Interviewer: The starting design is a nanobody against an HPt domain-containing protein from Fibrobacter.

The nanobody: QVQLVESGGALVQPGGSLRLSCAASGFTSSSNLYRWYRQAPGKEREWVAGILISYSYTSYEDSVKGRFTISRDDARNTVYLQMNSLKPEDTAVYYCAKPDKTPGMEYYEYWGQGTQVTVSS

The target: MTLSEFYSSLGESLDAVLERLRMESRVAKYLGLFLNDPSFSELKAAFAANDAKTAFRAAHTLKGVAANLGLNKLSASSSELTEDLRPEAFTANSQALLEKVEADYVAAVAGIKQLN

Computed backbone of the complex, before any changes:
């Protein structure tokens, strides 16, 4: 799967991310590094531990990393969870918002693993 | 009508094993999350382990990693805490907790009554 096919499969634009990163090889490199980013794992751990402060920080970091890579669906769902957690307390919506983040994260990771 | 009931607490020798159970009933939400806490005499309640069921994700407090395992039996709506290599410092009342929505759609962490674990020679 090409970079163009990857971004299109997620409803995203390679051209938009190239404006910032300039080279396809750099985009591919940073997508590969994203597979090692701990933010989503830390987010899950914080939910498991009842640690809303850490969950907020992890969601906020994931939002920023996703935005930098042109993963705008994942950035948007991460942003929604970030705003829910900004008071550093879980709400009745927090688990449903985590599910949205997970769905977008899994889709992005699966696509990255299909890159040539 | 929601209820969490812990069981399996006992007196054991150091190095022994126990399996705690947490049976959940009356929950109408599909909440994904269970936590175990413990409270030793004179100490604050502390988090021990958590499970996010749909992700098959488990997490543990550092002092119990490698000794304790949280798991779930979906068919019985029951969560377990397998405790191995027990130490005197593991002596506490163990509580199962489940964050979920109230009927008023507010966030709440439901708790069981607790089960006593005593590790002593």
């Amino acid at each position: 799967m090409t970079l163009s096919e990857f971004y299109s499969s997620l409803g995203e634009s390679l051209d938009a991310v190239l404006e910032r990163l300039r080279m396809e090889s750099r985009v591919a490199k940073y997508l590969g590094l994203f597979l090692n980013d701990p933010s989503f794992s830390e987010l899950k751990a914080a939910f498991a531990a009842n640690d809303a402060k850490t969950a907020f920080r992890a969601a906020h970091t994931l939002k920023g990393v996703a935005a930098n890579l042109g993963l705008n669906k994942l950035s948007a769902s991460s942003s929604e969870l970030t705003e829910d957690l900004r008071p550093e307390a879980f709400t009745a919506n927090s688990q449903a918002l985590l599910e949205k983040v997970e769905a977008d994260y899994v889709a992005a990771v699966a696509g990255i693993k299909q890159l040539n | 009508q929601v209820q969490l009931v812990e069981s399996g607490g006992a007196l054991v020798q150091p190095g022994g094993s126990l399996r705690l159970s947490c049976a959940a009933s009356g929950f109408t939400s599909s909440s994904n999350l269970y936590r175990w806490y413990r409270q030793a005499p004179g100490k604050e309640r502390e988090w021990v382990a958590g499970i996010l069921i749909s992700y098959s994700y488990t997490s543990y407090e550092d002092s119990v990693k490698g000794r304790f395992t949280i798991s779930r039996d979906d068919a019985r709506n029951t969560v377990y805490l397998q405790m191995n290599s027990l130490k005197p410092e593991d002596t506490a009342v163990y509580y199962c907790a489940k964050p979920d929505k109230t009927p008023g759609m507010e966030y709440y962490e439901y708790w069981g009554q607790g089960t006593q674990v005593t590790v002593s020679s």

How does it sit?

Designer: It covers a mostly helical patch. In CDR1, Leu33 rests against the target's Phe47 and Gln95, while Arg35 hydrogen-bonds to the backbone of target Phe47 and Ala48. Framework Trp47 also bonds to that Ala48 backbone. CDR2 lies across target Lys44, Ala45 and Glu102, and CDR3 covers the target loop from Phe90 to Ala92. Numbering is sequential along each chain, not by an antibody scheme. Every structure and binding effect here is computed, not measured.

Interviewer: The first trial makes Leu33→Tyr and Tyr107→Trp in the binder. What happens?

Designer: Predicted binding is far weaker, with no reliable pose. Leu33 sat against target Phe47 and Gln95, and Tyr107 against the Phe90 to Ala92 loop. Both side chains grow, so crowding is plausible, but this trial cannot say where.

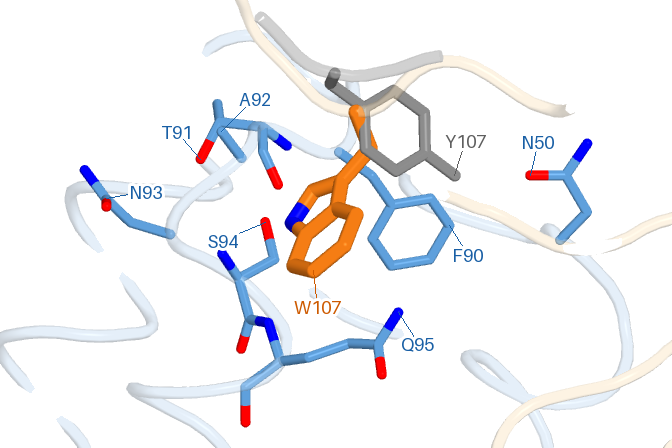
Tyr107→Trp near target Phe90, Thr91 and Ala92, with the old side chain gray, the new one orange and target residues blue. Each close-up shows one of several predicted models, with close polar atoms joined by dashes; only those that persist from model to model count as bonds in the text.

Interviewer: What about Tyr55→Gly and Tyr57→Ile in CDR2?

Designer: They are expected to hurt badly. Tyr55 lay against target Glu102, and Tyr57 across target Lys44 and Ala45. The variant has no convincing placement, perhaps because losing both rings removes too much contact surface.

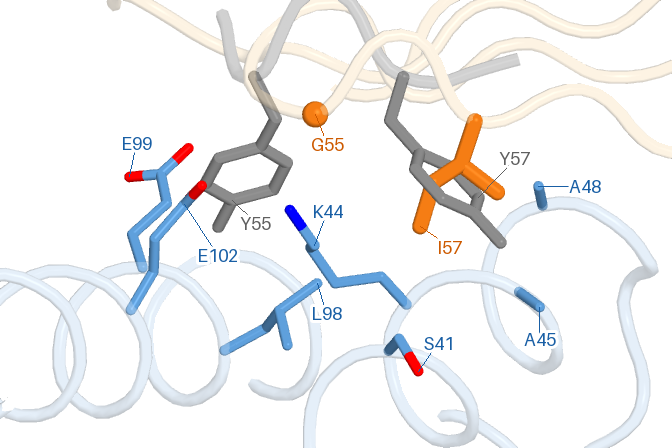
Tyr55→Gly and Tyr57→Ile beside target Lys44, Ala45 and Glu102.

Interviewer: And Pro99→Thr with Met105→Gly in CDR3?

Designer: That pair is predicted to be strongly deleterious. Pro99's backbone hydrogen-bonded to target Gln95, while Met105 only grazed target Ala92. The new contacts are uncertain, but removing proline and adding glycine could make the loop too flexible.

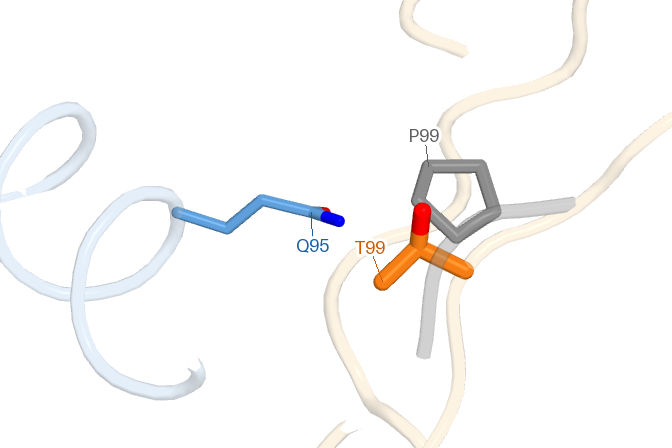
Pro99→Thr beside target Gln95, overlaid on the earlier pose.

Interviewer: How do Leu33→Ile and Tyr55→Asp fare?

Designer: Predicted binding is stronger, and both carry forward into the running best. Ile33 keeps leucine's contacts with target Phe47 and Gln95. Where Tyr55 simply touched target Glu102, Asp55 also forms a salt bridge with target Lys44, which may outweigh repulsion from Glu102's negative charge. Elsewhere, binder Glu109 gains a hydrogen bond to target Asn50, and binder Ser31 loses one to target Gln95. Neither change can take the credit alone.

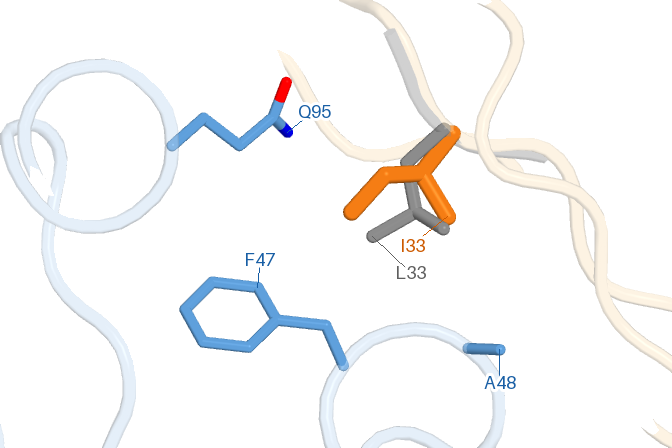
Leu33→Ile beside target Phe47, Ala48 and Gln95.

Interviewer: From there, what do Ser54→Ala and Tyr57→Arg do?

Designer: They are expected to hurt greatly. Ser54, in CDR2, hardly reached target Glu102, but in the running best Tyr57 covers target Lys44 and Ala45 and hydrogen-bonds to the target's Ser41 backbone. No clear pose emerges. Arginine may be a poor neighbour for the positively charged lysine.

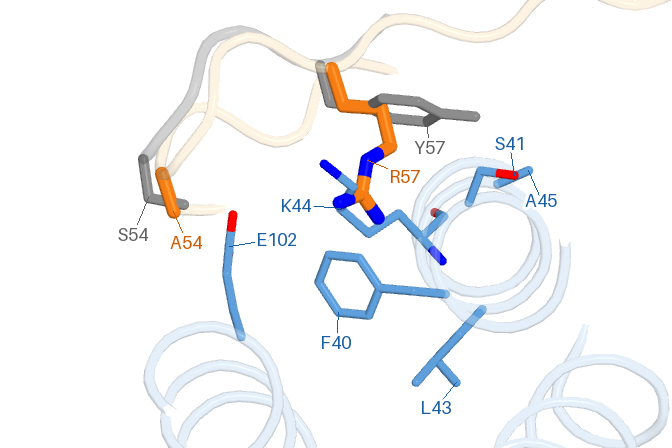
Ser54→Ala and Tyr57→Arg near target Ser41, Lys44 and Glu102.

Interviewer: What about Ile33→Leu with Tyr57→Ile?

Designer: Predicted binding is much weaker, and the placement is uncertain. Leucine already fitted against target Phe47 and Gln95 in the starting design, so suspicion falls more on position 57, where isoleucine has neither tyrosine's flat ring nor its hydroxyl.

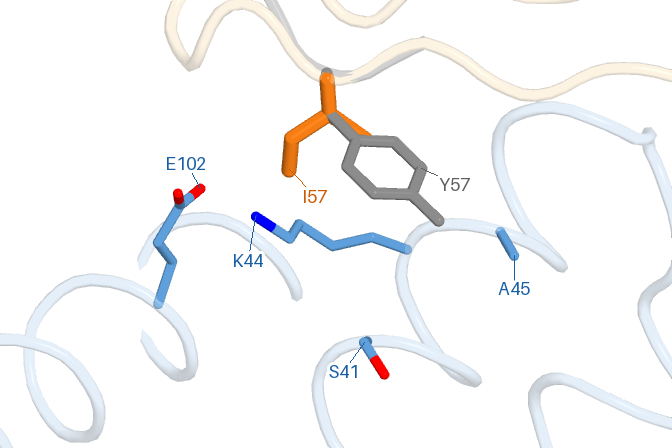
Tyr57→Ile near target Ser41, Lys44 and Ala45.

Interviewer: And Ile33→Leu with Tyr57→Leu?

Designer: This too is predicted to be highly deleterious, leaving no dependable pose. Leucine branches farther from the backbone than isoleucine, yet that offers no rescue. Hydrophobicity alone may not be enough over target Lys44 and Ala45.

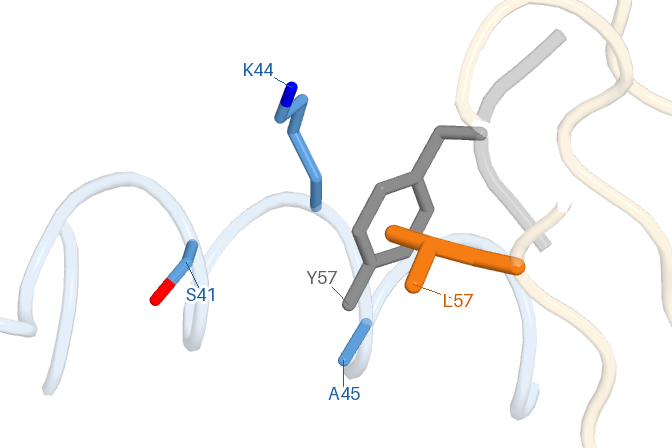
Tyr57→Leu beside target Ser41, Lys44 and Ala45.

Interviewer: What comes of Gly50→Ile and Tyr107→Gly?

Designer: Much weaker predicted binding. Gly50, in CDR2, just brushed target Ala48, and Tyr107 leaned on target Thr91 and Ala92. The new arrangement is unresolved, but isoleucine may crowd the first site while glycine empties the second.

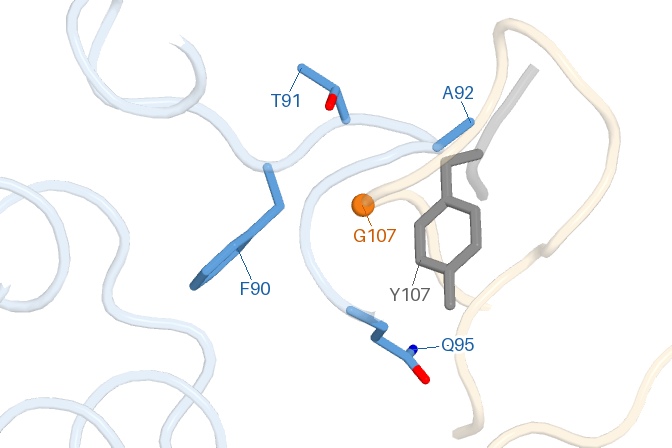
Tyr107→Gly near target Phe90, Thr91 and Ala92.

Interviewer: How about Ile33→Met with Gly50→Thr?

Designer: The pair is expected to hurt severely, and gives no trustworthy pose. Long, flexible methionine may fit target Phe47 and Gln95 less neatly than isoleucine. Position 50 also gains a side chain again, so room near target Ala48 may be limited.

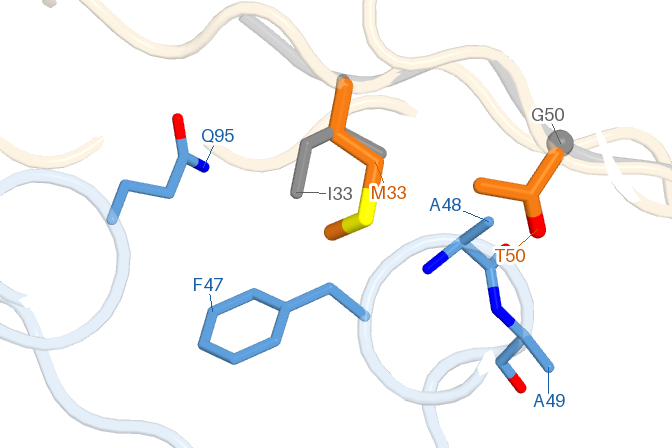
Ile33→Met and Gly50→Thr near target Phe47, Ala48 and Gln95.

Interviewer: And Arg35→Phe with Tyr107→Ile?

Designer: Predicted binding is far weaker, with the new contacts undetermined. Phenylalanine cannot donate the hydrogen bonds that Arg35 made to the backbone of target Phe47 and Ala48. Isoleucine offers target Thr91 and Ala92 less surface than a ring. Either loss could matter.

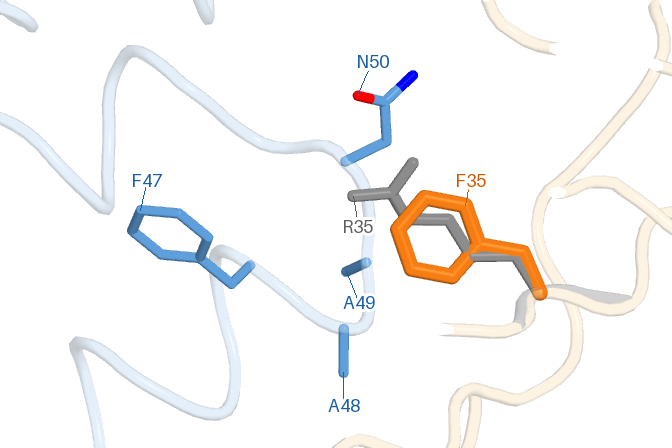
Arg35→Phe near target Phe47, Ala48 and Asn50.

Interviewer: What does Ile33→Leu do alongside Tyr57→Val?

Designer: The combination is predicted to be strongly deleterious, and no settled pose appears. Valine is probably too short to replace tyrosine across target Lys44 and Ala45, and its side chain cannot hydrogen-bond to target Ser41.

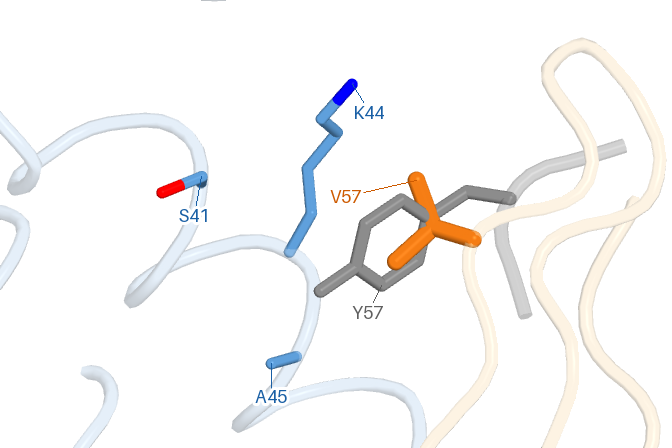
Tyr57→Val beside target Ser41, Lys44 and Ala45.

Interviewer: What about Leu52→Phe and Tyr107→Trp?

Designer: They are predicted to be beneficial, and both join the running best. In CDR2, Leu52 touched target Lys44 and Phe47, and Phe52 extends that to target Ala48 and Leu98. Trp107 keeps tyrosine's contacts with target Thr91 and Ala92 and adds target Phe90. The larger rings plausibly bury more nonpolar surface, though their contributions cannot be separated. Two hydrogen bonds disappear, from binder Asn32's backbone to target Gln95 and from binder Tyr57 to target Ser41. Since Trp107 is accommodated here, Tyr33 looks the likelier problem in the first trial, although the surrounding sequence differs.

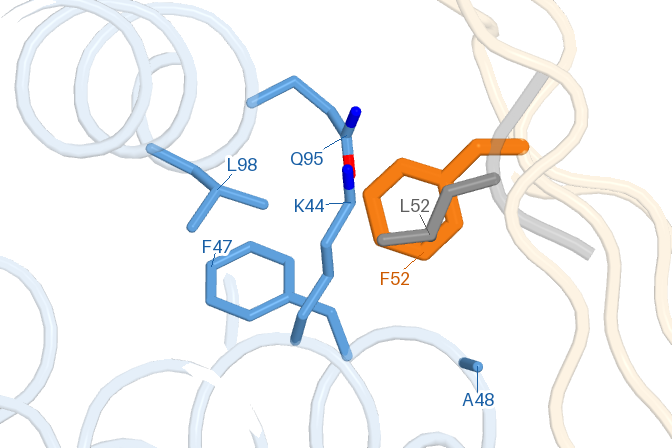
Leu52→Phe among target Lys44, Phe47, Ala48 and Leu98.

Interviewer: On that design, how do Tyr57→Ser and Trp107→Phe fare?

Designer: Predicted binding is much weaker. Ser57 hydrogen-bonds to target Lys44 but gives up tyrosine's packing against that lysine and Ala45. Phe107 touches the same three target loop residues as tryptophan, and binder Asn32 loses contact with target Gln95. The lost packing may be worth more than the new bond, though the smaller ring at 107 could contribute.

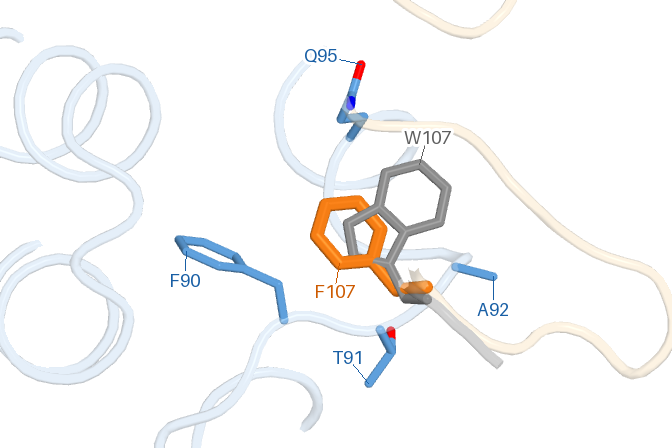
Trp107→Phe beside target Phe90, Thr91 and Ala92.

Interviewer: And Asn32→Glu with Tyr57→Lys?

Designer: They are expected to hurt substantially. Asn32, in CDR1, rested on target Gln95, and Tyr57 on target Lys44 and Ala45. Both neutral residues become charged, and the pose is unclear. Burying those charges, or bringing two lysines together, may be costly.

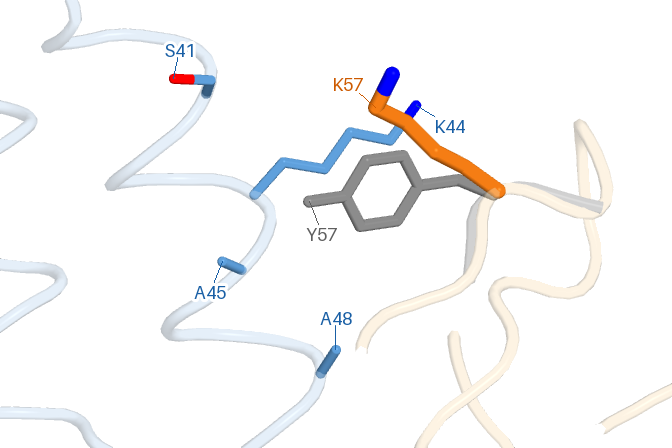
Tyr57→Lys near target Lys44, Ala45 and Ala48.

Interviewer: What follows from Arg35→Gln and Tyr57→Val?

Designer: Far weaker predicted binding, without a reliable placement. Glutamine can donate hydrogen bonds, but it may not reach the backbone of target Phe47 and Ala48 as arginine did. Valine again removes the ring at 57, so the cause is ambiguous.

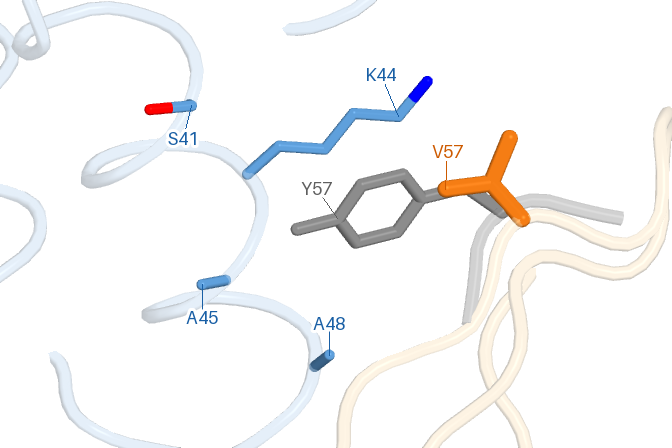
Tyr57→Val near target Lys44, Ala45 and Ala48.

Interviewer: How about Asn32→Thr with Ile33→Ala?

Designer: These are predicted to be very deleterious. Asn32 met target Gln95, and Ile33 met target Phe47. Their replacements cannot be placed with confidence, but alanine probably leaves a gap beside the target's aromatic ring.

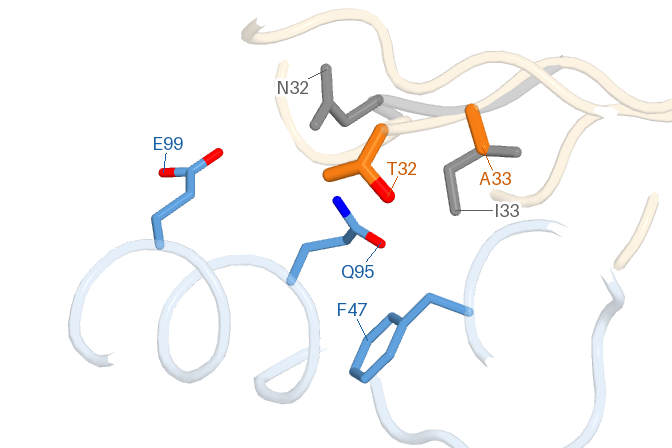
Asn32→Thr and Ile33→Ala near target Phe47 and Gln95.

Interviewer: Which design is best overall?

Designer: The one carrying Leu33→Ile, Leu52→Phe, Tyr55→Asp and Tyr107→Trp. Its predicted binding is stronger than the starting design's, and its interface is modelled with moderate confidence.

Its sequence: QVQLVESGGALVQPGGSLRLSCAASGFTSSSNIYRWYRQAPGKEREWVAGIFISDSYTSYEDSVKGRFTISRDDARNTVYLQMNSLKPEDTAVYYCAKPDKTPGMEWYEYWGQGTQVTVSS

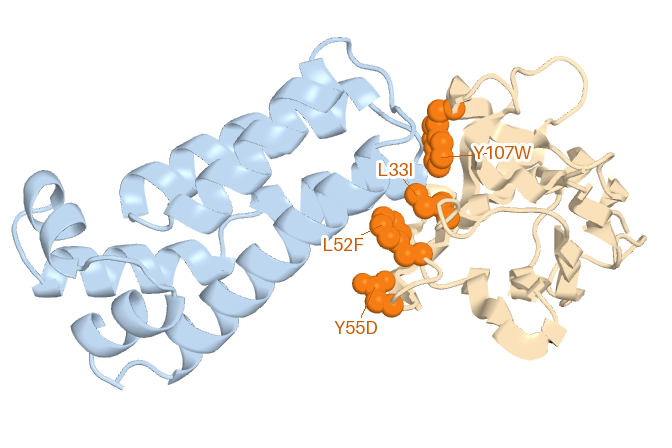
The final complex, with the target pale blue, the binder pale orange and side chains that differ from the start as orange spheres.

Interviewer: So what does this target want from a binder?

Designer: The predictions favor nonpolar packing around target Phe47, from a medium-sized branched residue at binder position 33 and phenylalanine at 52. They also favor a broad ring at 107 over the target's Phe90 to Ala92 loop, aspartate at 55 facing target Lys44, and tyrosine at 57 across that lysine and Ala45. Binder Arg35 and Trp47 supply hydrogen bonds to the target backbone, and binder Glu109 supplies one to target Asn50.

Because the changes came in pairs, each preference is an inference. The most consistent warning is against replacing binder Tyr57 with an aliphatic, small polar or positively charged residue. The predictions also discourage adding bulk at the binder's Gly50, replacing Arg35, loosening CDR3, losing the ring at 107, or straying far from isoleucine's size and shape at 33.